# Reading a minibinder's interface with an HTH arsR-type domain protein

The target is an HTH arsR-type domain-containing protein: MAGDTPETDADERVFKALASSTRRRILDTLAASSRTTGELCAAFPDLDRTTVLQHLRVLERADLVTGRRVGRERHLSLAPLPIKRIHDRWIASYTRAAVDLLDRLDS

The starting design is a 79-residue minibinder: SEKIRALEELIAELDDAIEFVADIERIVLRYYKREAPTNGRAEALYKKDRKEFKEAGDLFHRLKRRAQRLRREAIAAAQ

Backbone model:
Amino acid sequence: MAGDTPETDADERVFKALASSTRRRILDTLAASSRTTGELCAAFPDLDRTTVLQHLRVLERADLVTGRRVGRERHLSLAPLPIKRIHDRWIASYTRAAVDLLDRLDS
Amino acid sequence: SEKIRALEELIAELDDAIEFVADIERIVLRYYKREAPTNGRAEALYKKDRKEFKEAGDLFHRLKRRAQRLRREAIAAAQ
């Protein structure tokens, strides 16, 4: 059962955060350089500010984004380590499920 | 046909997985590439992870090709 330990719960938050293509776009933007909140919102004109902030909250809870206040501005940076932590588990688990289904359908 | 439908759904899921891996690869490698000029550890991780990401993408593409082949065979067998 996923979610039975603190580390597994953290990994599930990372996976959930990464499942959104919009949140992956935000991470890609921050991968190129850190941004203030205003700069990040401006980079996504198709989303209102409230929506961007909701995505940021999810990313921060997953430890994928860190924020630092500098004066009146909040500077956001990508923290990529959690991504690598879950990558191998996800690939292996998904691959096993897909192979099992294909094997069943091939018989 | 339930078999054909299941294969079509799997193909769609594999397309989503391929997109997910490509996005993750781009994010992580872009970050390491930005850090690599001043951080030898980031450079080493870039090289190692680039290979791993390529292998994962190749695997998903192979699984997609297998699913597509099985779908074609199932369609032919139903005729």

The binder lays two helices across a mostly helical site. The target offers nonpolar side chains such as L18, I83, W90, I91 and L102, bordered by charged ones including R24, D28, K84, D103 and D106. Every structure and binding effect here is a computational judgment, and nothing is measured. Each round makes substitutions in the parent, the best design so far.

## The acidic edge and the surface around target W90

Round 1. What does R to I at position 66 do?

Prediction: Computed binding goes down. Isoleucine still rests on target L102 but cannot form arginine's salt bridges to D103 and D106, which probably explains the drop.

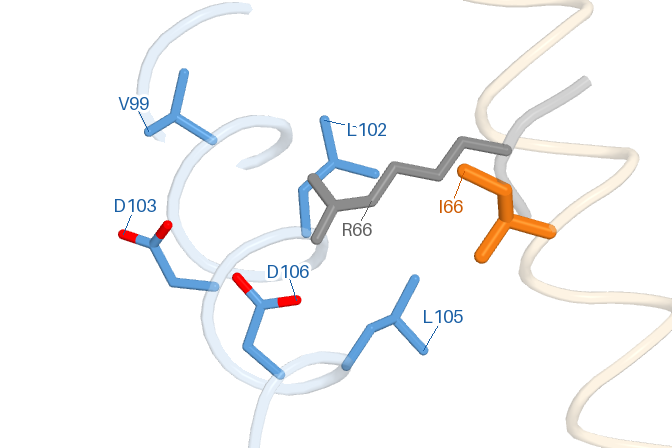
R to I at position 66, with the old side chain gray, the new one orange, and target L102, D103 and D106 blue. Only one of the repeated predictions is pictured each time, with dashes for its possible hydrogen bonds; the text follows the consensus of the predictions, so the two can differ.

Round 2. What follows from A to L at position 6, F to I at 20, R to V at 34 and L to P at 70?

Prediction: The variant underperforms in silico. Position 20 loosens against target L18, R24 and W90, and position 34 loses its hydrogen bonds to the target backbone. Proline may also disturb the second helix, so the blame cannot be assigned.

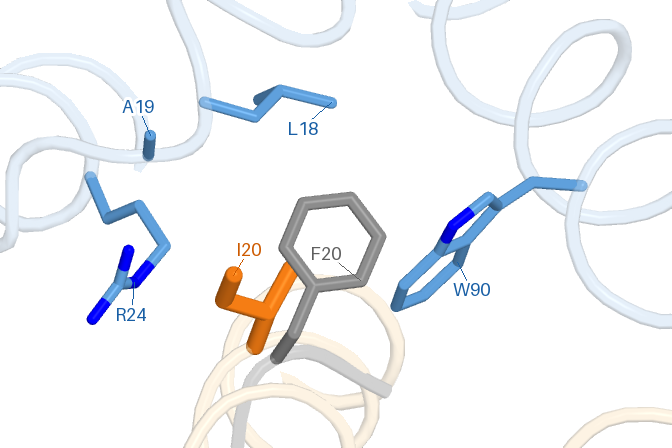
F to I at position 20, beside target L18, R24 and W90.

Round 3. How does F to V at position 20 fare alone?

Prediction: Computed binding holds about level, and the parent stays. Valine only grazes target L18 and R24, but new contacts, including a salt bridge from binder E19 to target R24, may compensate.

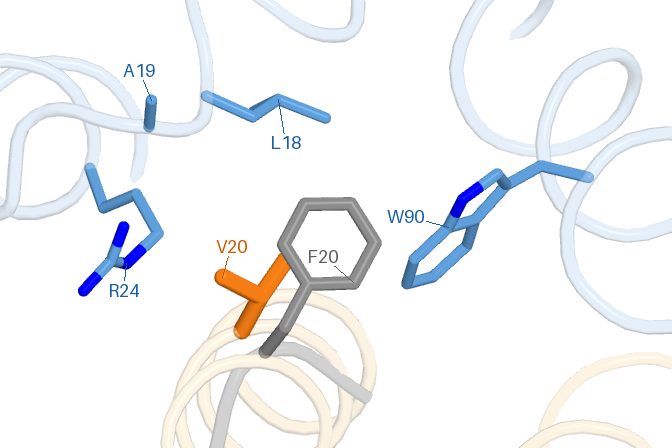
F to V at position 20, with target L18, R24 and W90.

Round 4. What about A to I at position 6, F to S at 20, D to E at 23 and E to D at 52?

Prediction: This set is inferior by the score. Both exchanged acids keep their salt bridges. Suspicion falls more on serine, which gives up the ring's nonpolar contacts, though it is not tested alone.

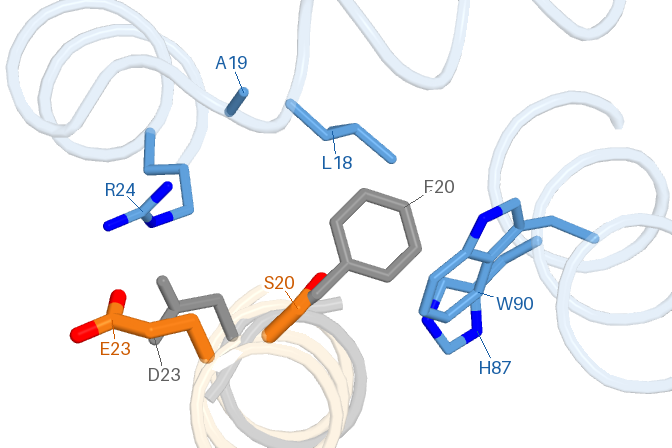
F to S at position 20 and D to E at 23, near target R24, H87 and W90.

Round 5. What comes of L to K at position 10, L to V at 14, F to D at 20 and F to Q at 60?

Prediction: Computed binding goes down sharply. The binder cannot be placed reliably, so its new contacts are unknown. Putting charged or polar groups where nonpolar ones cover target L18, W90, I91 and L102 is a plausible cause.

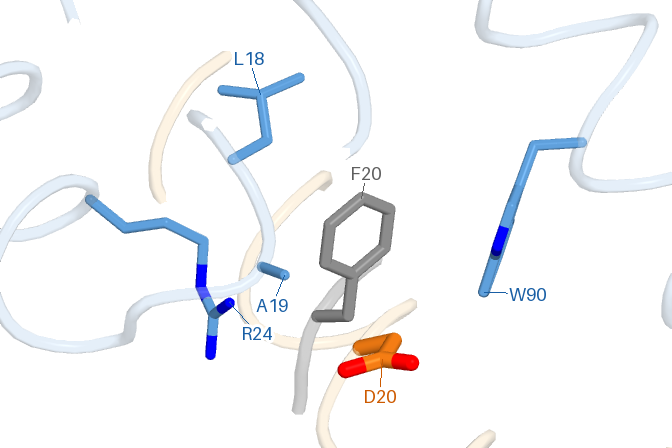
F to D at position 20, overlaid on the parent's pose by target L18, R24 and W90.

Round 6. How does the site respond to L to Y at position 10, D to Q at 23, I to V at 24 and L to V at 63?

Prediction: The combination is computed to be strongly unfavorable. The salt bridge from position 23 to target R24 becomes a hydrogen bond, and the shorter valines no longer reach target L18 and L102. Tyrosine adds contact with target A98, apparently without making up the difference.

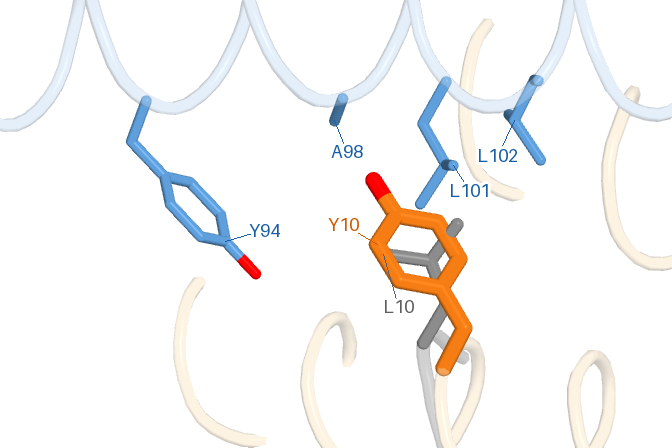
L to Y at position 10, among target A98, L101 and L102.

## Around target K84, H87 and I91

Round 7. What happens with D to Y at position 49?

Prediction: Computed binding goes up, and this variant becomes the parent. Tyrosine gives up the salt bridge to target K84 but still lies against it. Elsewhere, binder E25 gains a hydrogen bond to target H87 and binder Y32 meets target P80, so the benefit may be indirect.

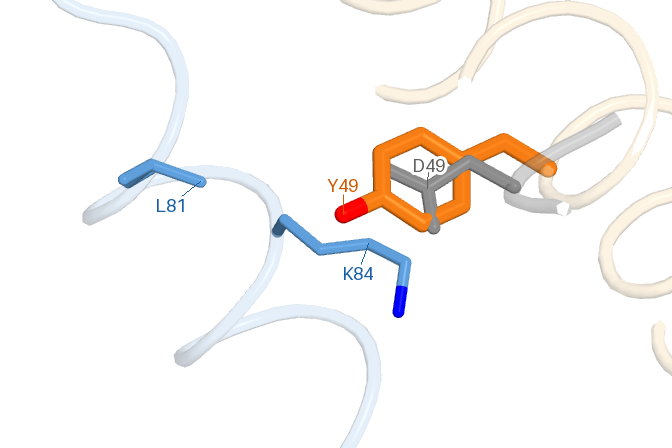
D to Y at position 49, next to target L81 and K84.

Round 8. Where do V to Q at position 21, I to L at 24, Y back to D at 49 and F to L at 60 lead?

Prediction: The result is superior by the score and is carried forward as the parent. Binder Q21 takes over from E25 in hydrogen bonding to target H87, and binder D49 regains its salt bridge. Position 24 keeps its partners, while position 60 retains target I91 and Y94 but leaves W90 and T95. Glutamine's polar contact is an appealing explanation, but no substitution is isolated.

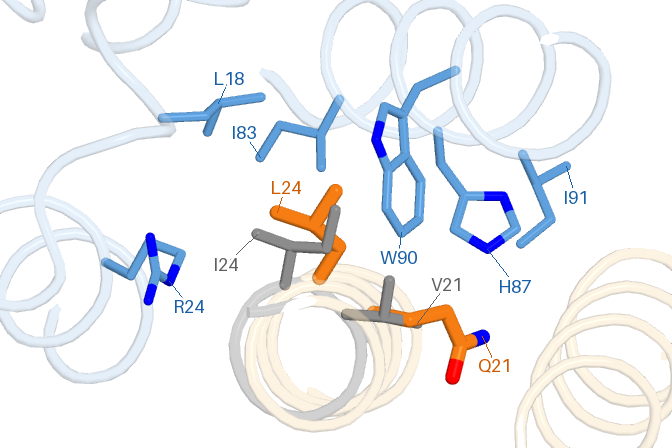
I to L at position 24 and V to Q at 21, facing target L18, I83, H87 and W90.

Round 9. What is the effect of L to E at position 10, R to H at 30, D to S at 49 and L to F at 60?

Prediction: The variant underperforms its parent in silico. Phenylalanine recovers target W90 and T95, but positions 30 and 49 lose salt bridges to target D28 and K84. Glutamate also brings a charge against target L101 and drops L102. Any of these costs could be responsible.

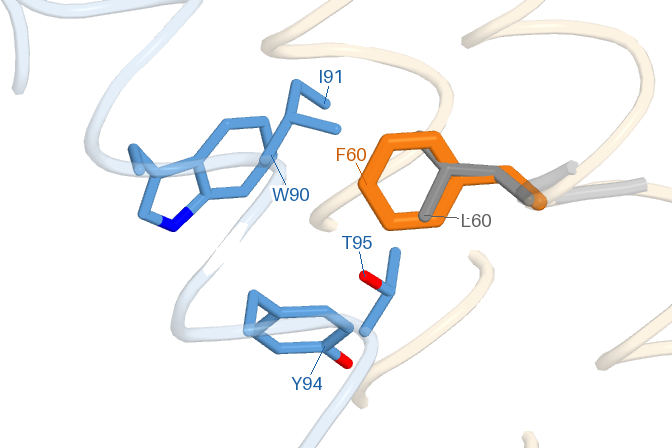
L to F at position 60, with target W90, I91, Y94 and T95.

## The two ends of the site

Round 10. How do L to F at position 14, Y to D at 32, R to K at 34 and L to I at 70 compare with the parent?

Prediction: Together they are computed to be unfavorable. Phenylalanine reaches more of the target, but aspartate leaves target P80, and lysine lacks arginine's hydrogen bonds to the backbone of target L30 and A31. Loosening this end may outweigh the gain.

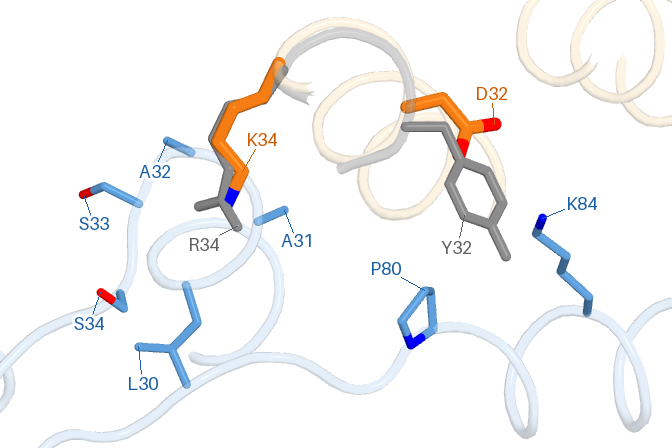
R to K at position 34 and Y to D at 32, near target L30, A31, P80 and K84.

Round 11. Does A to Q at position 6 matter?

Prediction: The two designs are about equal by the score, so the parent is kept. Either side chain touches target L105, suggesting room for a longer, polar residue.

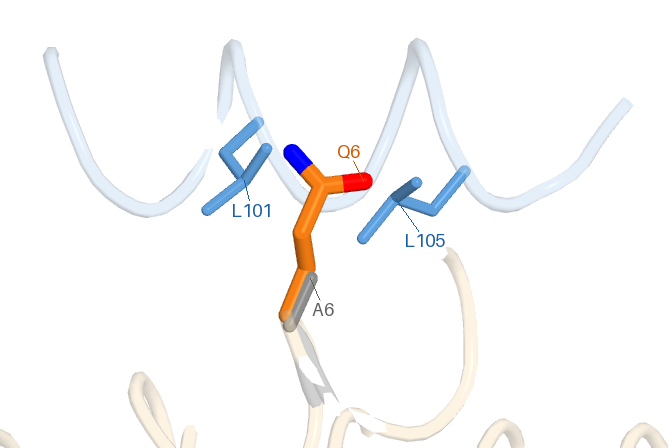
A to Q at position 6, beside target L101 and L105.

Round 12. And K to V at position 3?

Prediction: Computed binding hardly moves. Valine stays against target L105 without lysine's hydrogen bond to its backbone, so that bond appears dispensable.

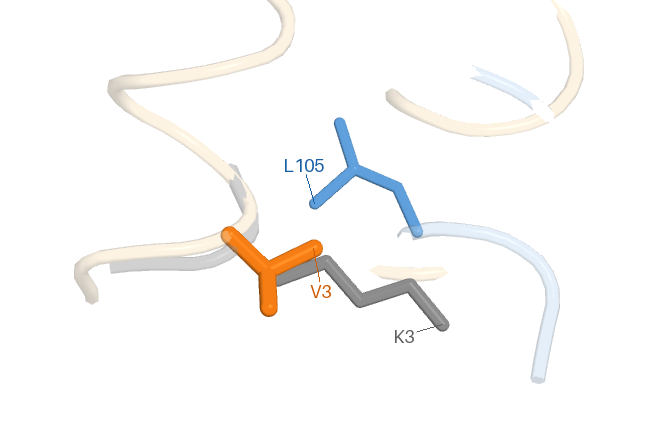
K to V at position 3, by target L105.

Round 13. What if A to Q at position 6 comes with E to A at 43, R to K at 50 and L to I at 59?

Prediction: The set is computed to be roughly neutral. Positions 43 and 50 have no lasting contact with the target, while positions 6 and 59 keep touching target L105 and T95, respectively.

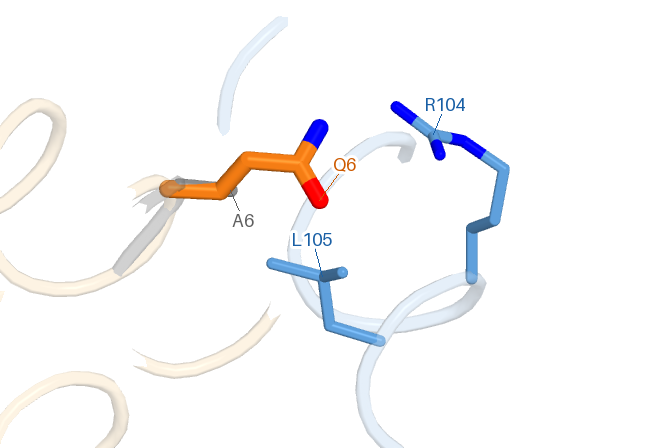
A to Q at position 6, with target R104 and L105.

## The nonpolar surfaces near target L18 and L102

Round 14. What does F to L at position 20 bring?

Prediction: It roughly matches the parent in silico and is not carried forward. Leucine loses target L18 but still meets F15, R24 and W90, which seems to be enough.

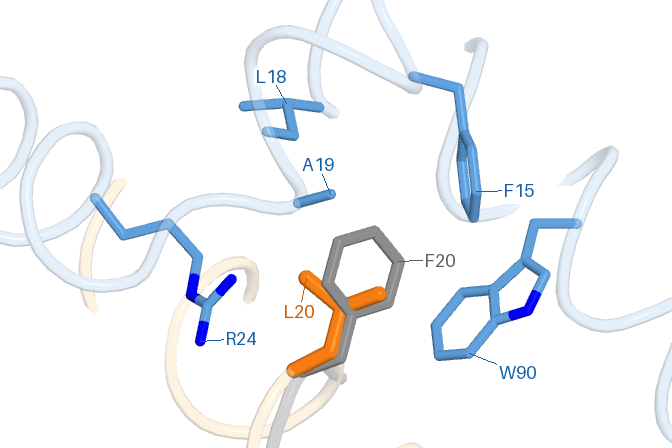
F to L at position 20, among target F15, L18, R24 and W90.

Round 15. What results from L to Q at position 10, A to I at 56, L to K at 63 and A to L at 67?

Prediction: Computed binding goes down. Position 10 lets go of target L101 and L102, position 63 keeps only L102, and binder K3 and L7 leave target L105. Although isoleucine finds new partners, its bulk and the added polarity may shift the binder away from this nonpolar patch.

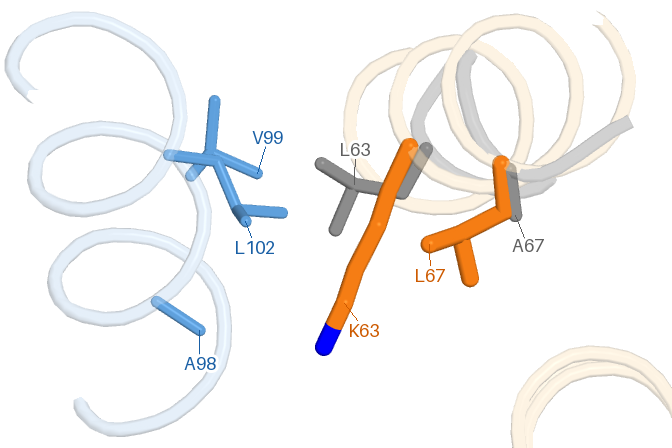
L to K at position 63 and A to L at 67, with the parent overlaid on the new pose by target A98, V99 and L102.

## From target A31 across to Y94

Round 16. How do K to E at position 33, R to Q at 34, R to E at 41 and D to F at 49 fare?

Prediction: By the score it is about a tie, and the parent stands. Positions 33 and 41 do not engage the target, and glutamine loses arginine's hydrogen bonds. Phenylalanine lies on target L81 and K84, perhaps replacing the salt bridge with useful nonpolar contact.

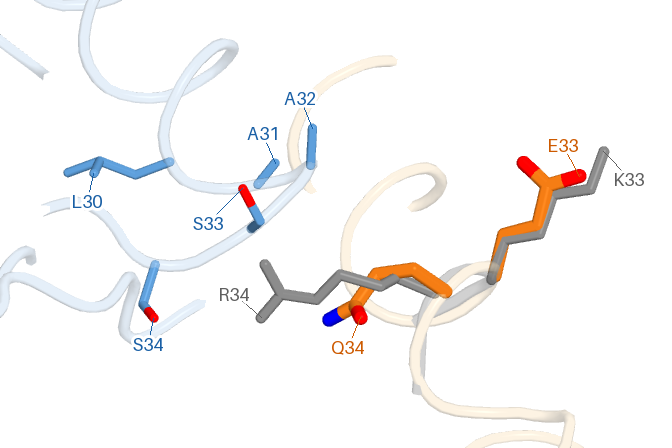
R to Q at position 34 and K to E at 33, alongside target L30 through S34.

Round 17. What about K to I at position 3, L to I at 24, R to V at 30 and Y to A at 32?

Prediction: This design is inferior by the score. Position 24 keeps its partners, and position 3, though now looser on target L105, tolerates valine in round 12. The likelier costs are position 30's lost salt bridge to target D28 and position 32's lost contact with target P80.

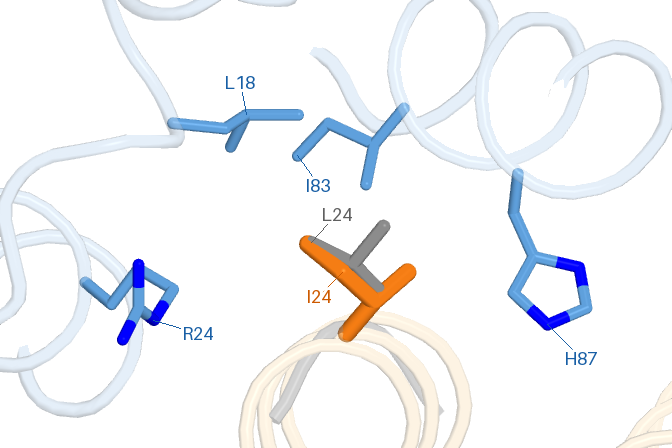
L to I at position 24, facing target L18, I83 and H87.

Round 18. What follows from Q to S at position 21, R to L at 34, L to Y at 60 and L to Y at 70?

Prediction: The variant underperforms by a wide margin in silico. Serine still hydrogen bonds to target H87, but position 34 loses its bonds to the target backbone, and binder R66 loses its salt bridge to target D106. Both tyrosines gain partners, so the contacts do not fully explain so large a drop.

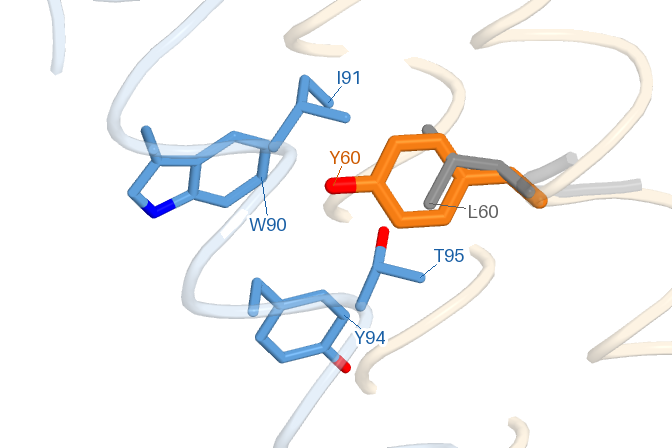
L to Y at position 60, with target W90, I91 and Y94.

Round 19. What does Y to A at position 31 do?

Prediction: Computed binding stays about the same, and the parent is retained. Alanine loses target L78 but still meets target A31 and P80. Binder Y32 picks up target L81, possibly compensating.

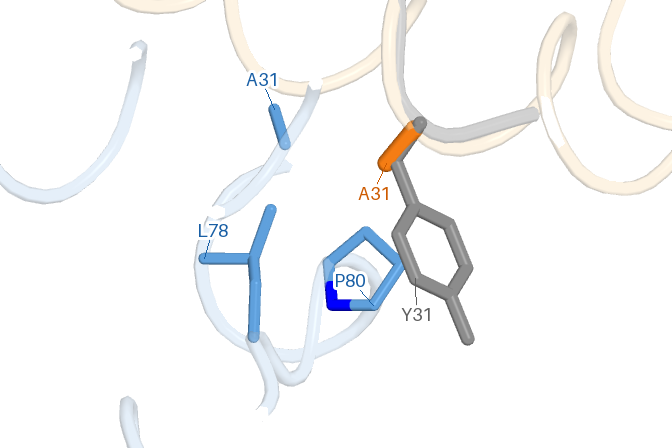
Y to A at position 31, near target A31, L78 and P80.

## The whole interface

The best design comes from round 8 and is far superior to the start by the score. It carries V to Q at position 21, I to L at 24 and F to L at 60.

Its sequence is: SEKIRALEELIAELDDAIEFQADLERIVLRYYKREAPTNGRAEALYKKDRKEFKEAGDLLHRLKRRAQRLRREAIAAAQ

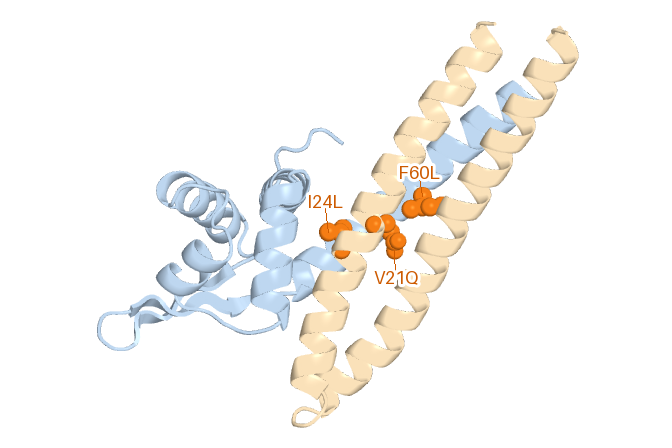
The final complex, with the target pale blue, the binder pale orange and side chains that differ from the start as orange spheres.

The predictions favor a continuous nonpolar face on the binder. Its L10 and L63 cover the patch around target L102, its L14 and L60 meet target Y94, and its L24 sits against target L18 and I83. Within that face, the best design has a glutamine at 21 that hydrogen bonds to target H87, though it shares the credit with its companion substitutions. Position 20 accepts phenylalanine, leucine or valine with little computed change.

Around the edge, the predictions favor complementary charges. The clearest case is binder R66 against target D103 and D106. Combined substitutions also support pairing binder D23 with target R24 and binder R30 with target D28, and keeping binder Y32 on target P80. Position 49 can meet target K84 with either an acid or an aromatic ring, and positions 3, 6 and 31 show some freedom.

The predictions argue against polar or charged residues at 10, 20 and 63, and against shortening both 24 and 63 to valine, although that evidence comes from grouped substitutions. Extra bulk is no guarantee either: several variants with larger rings touch more of the target at those positions yet have lower computed binding.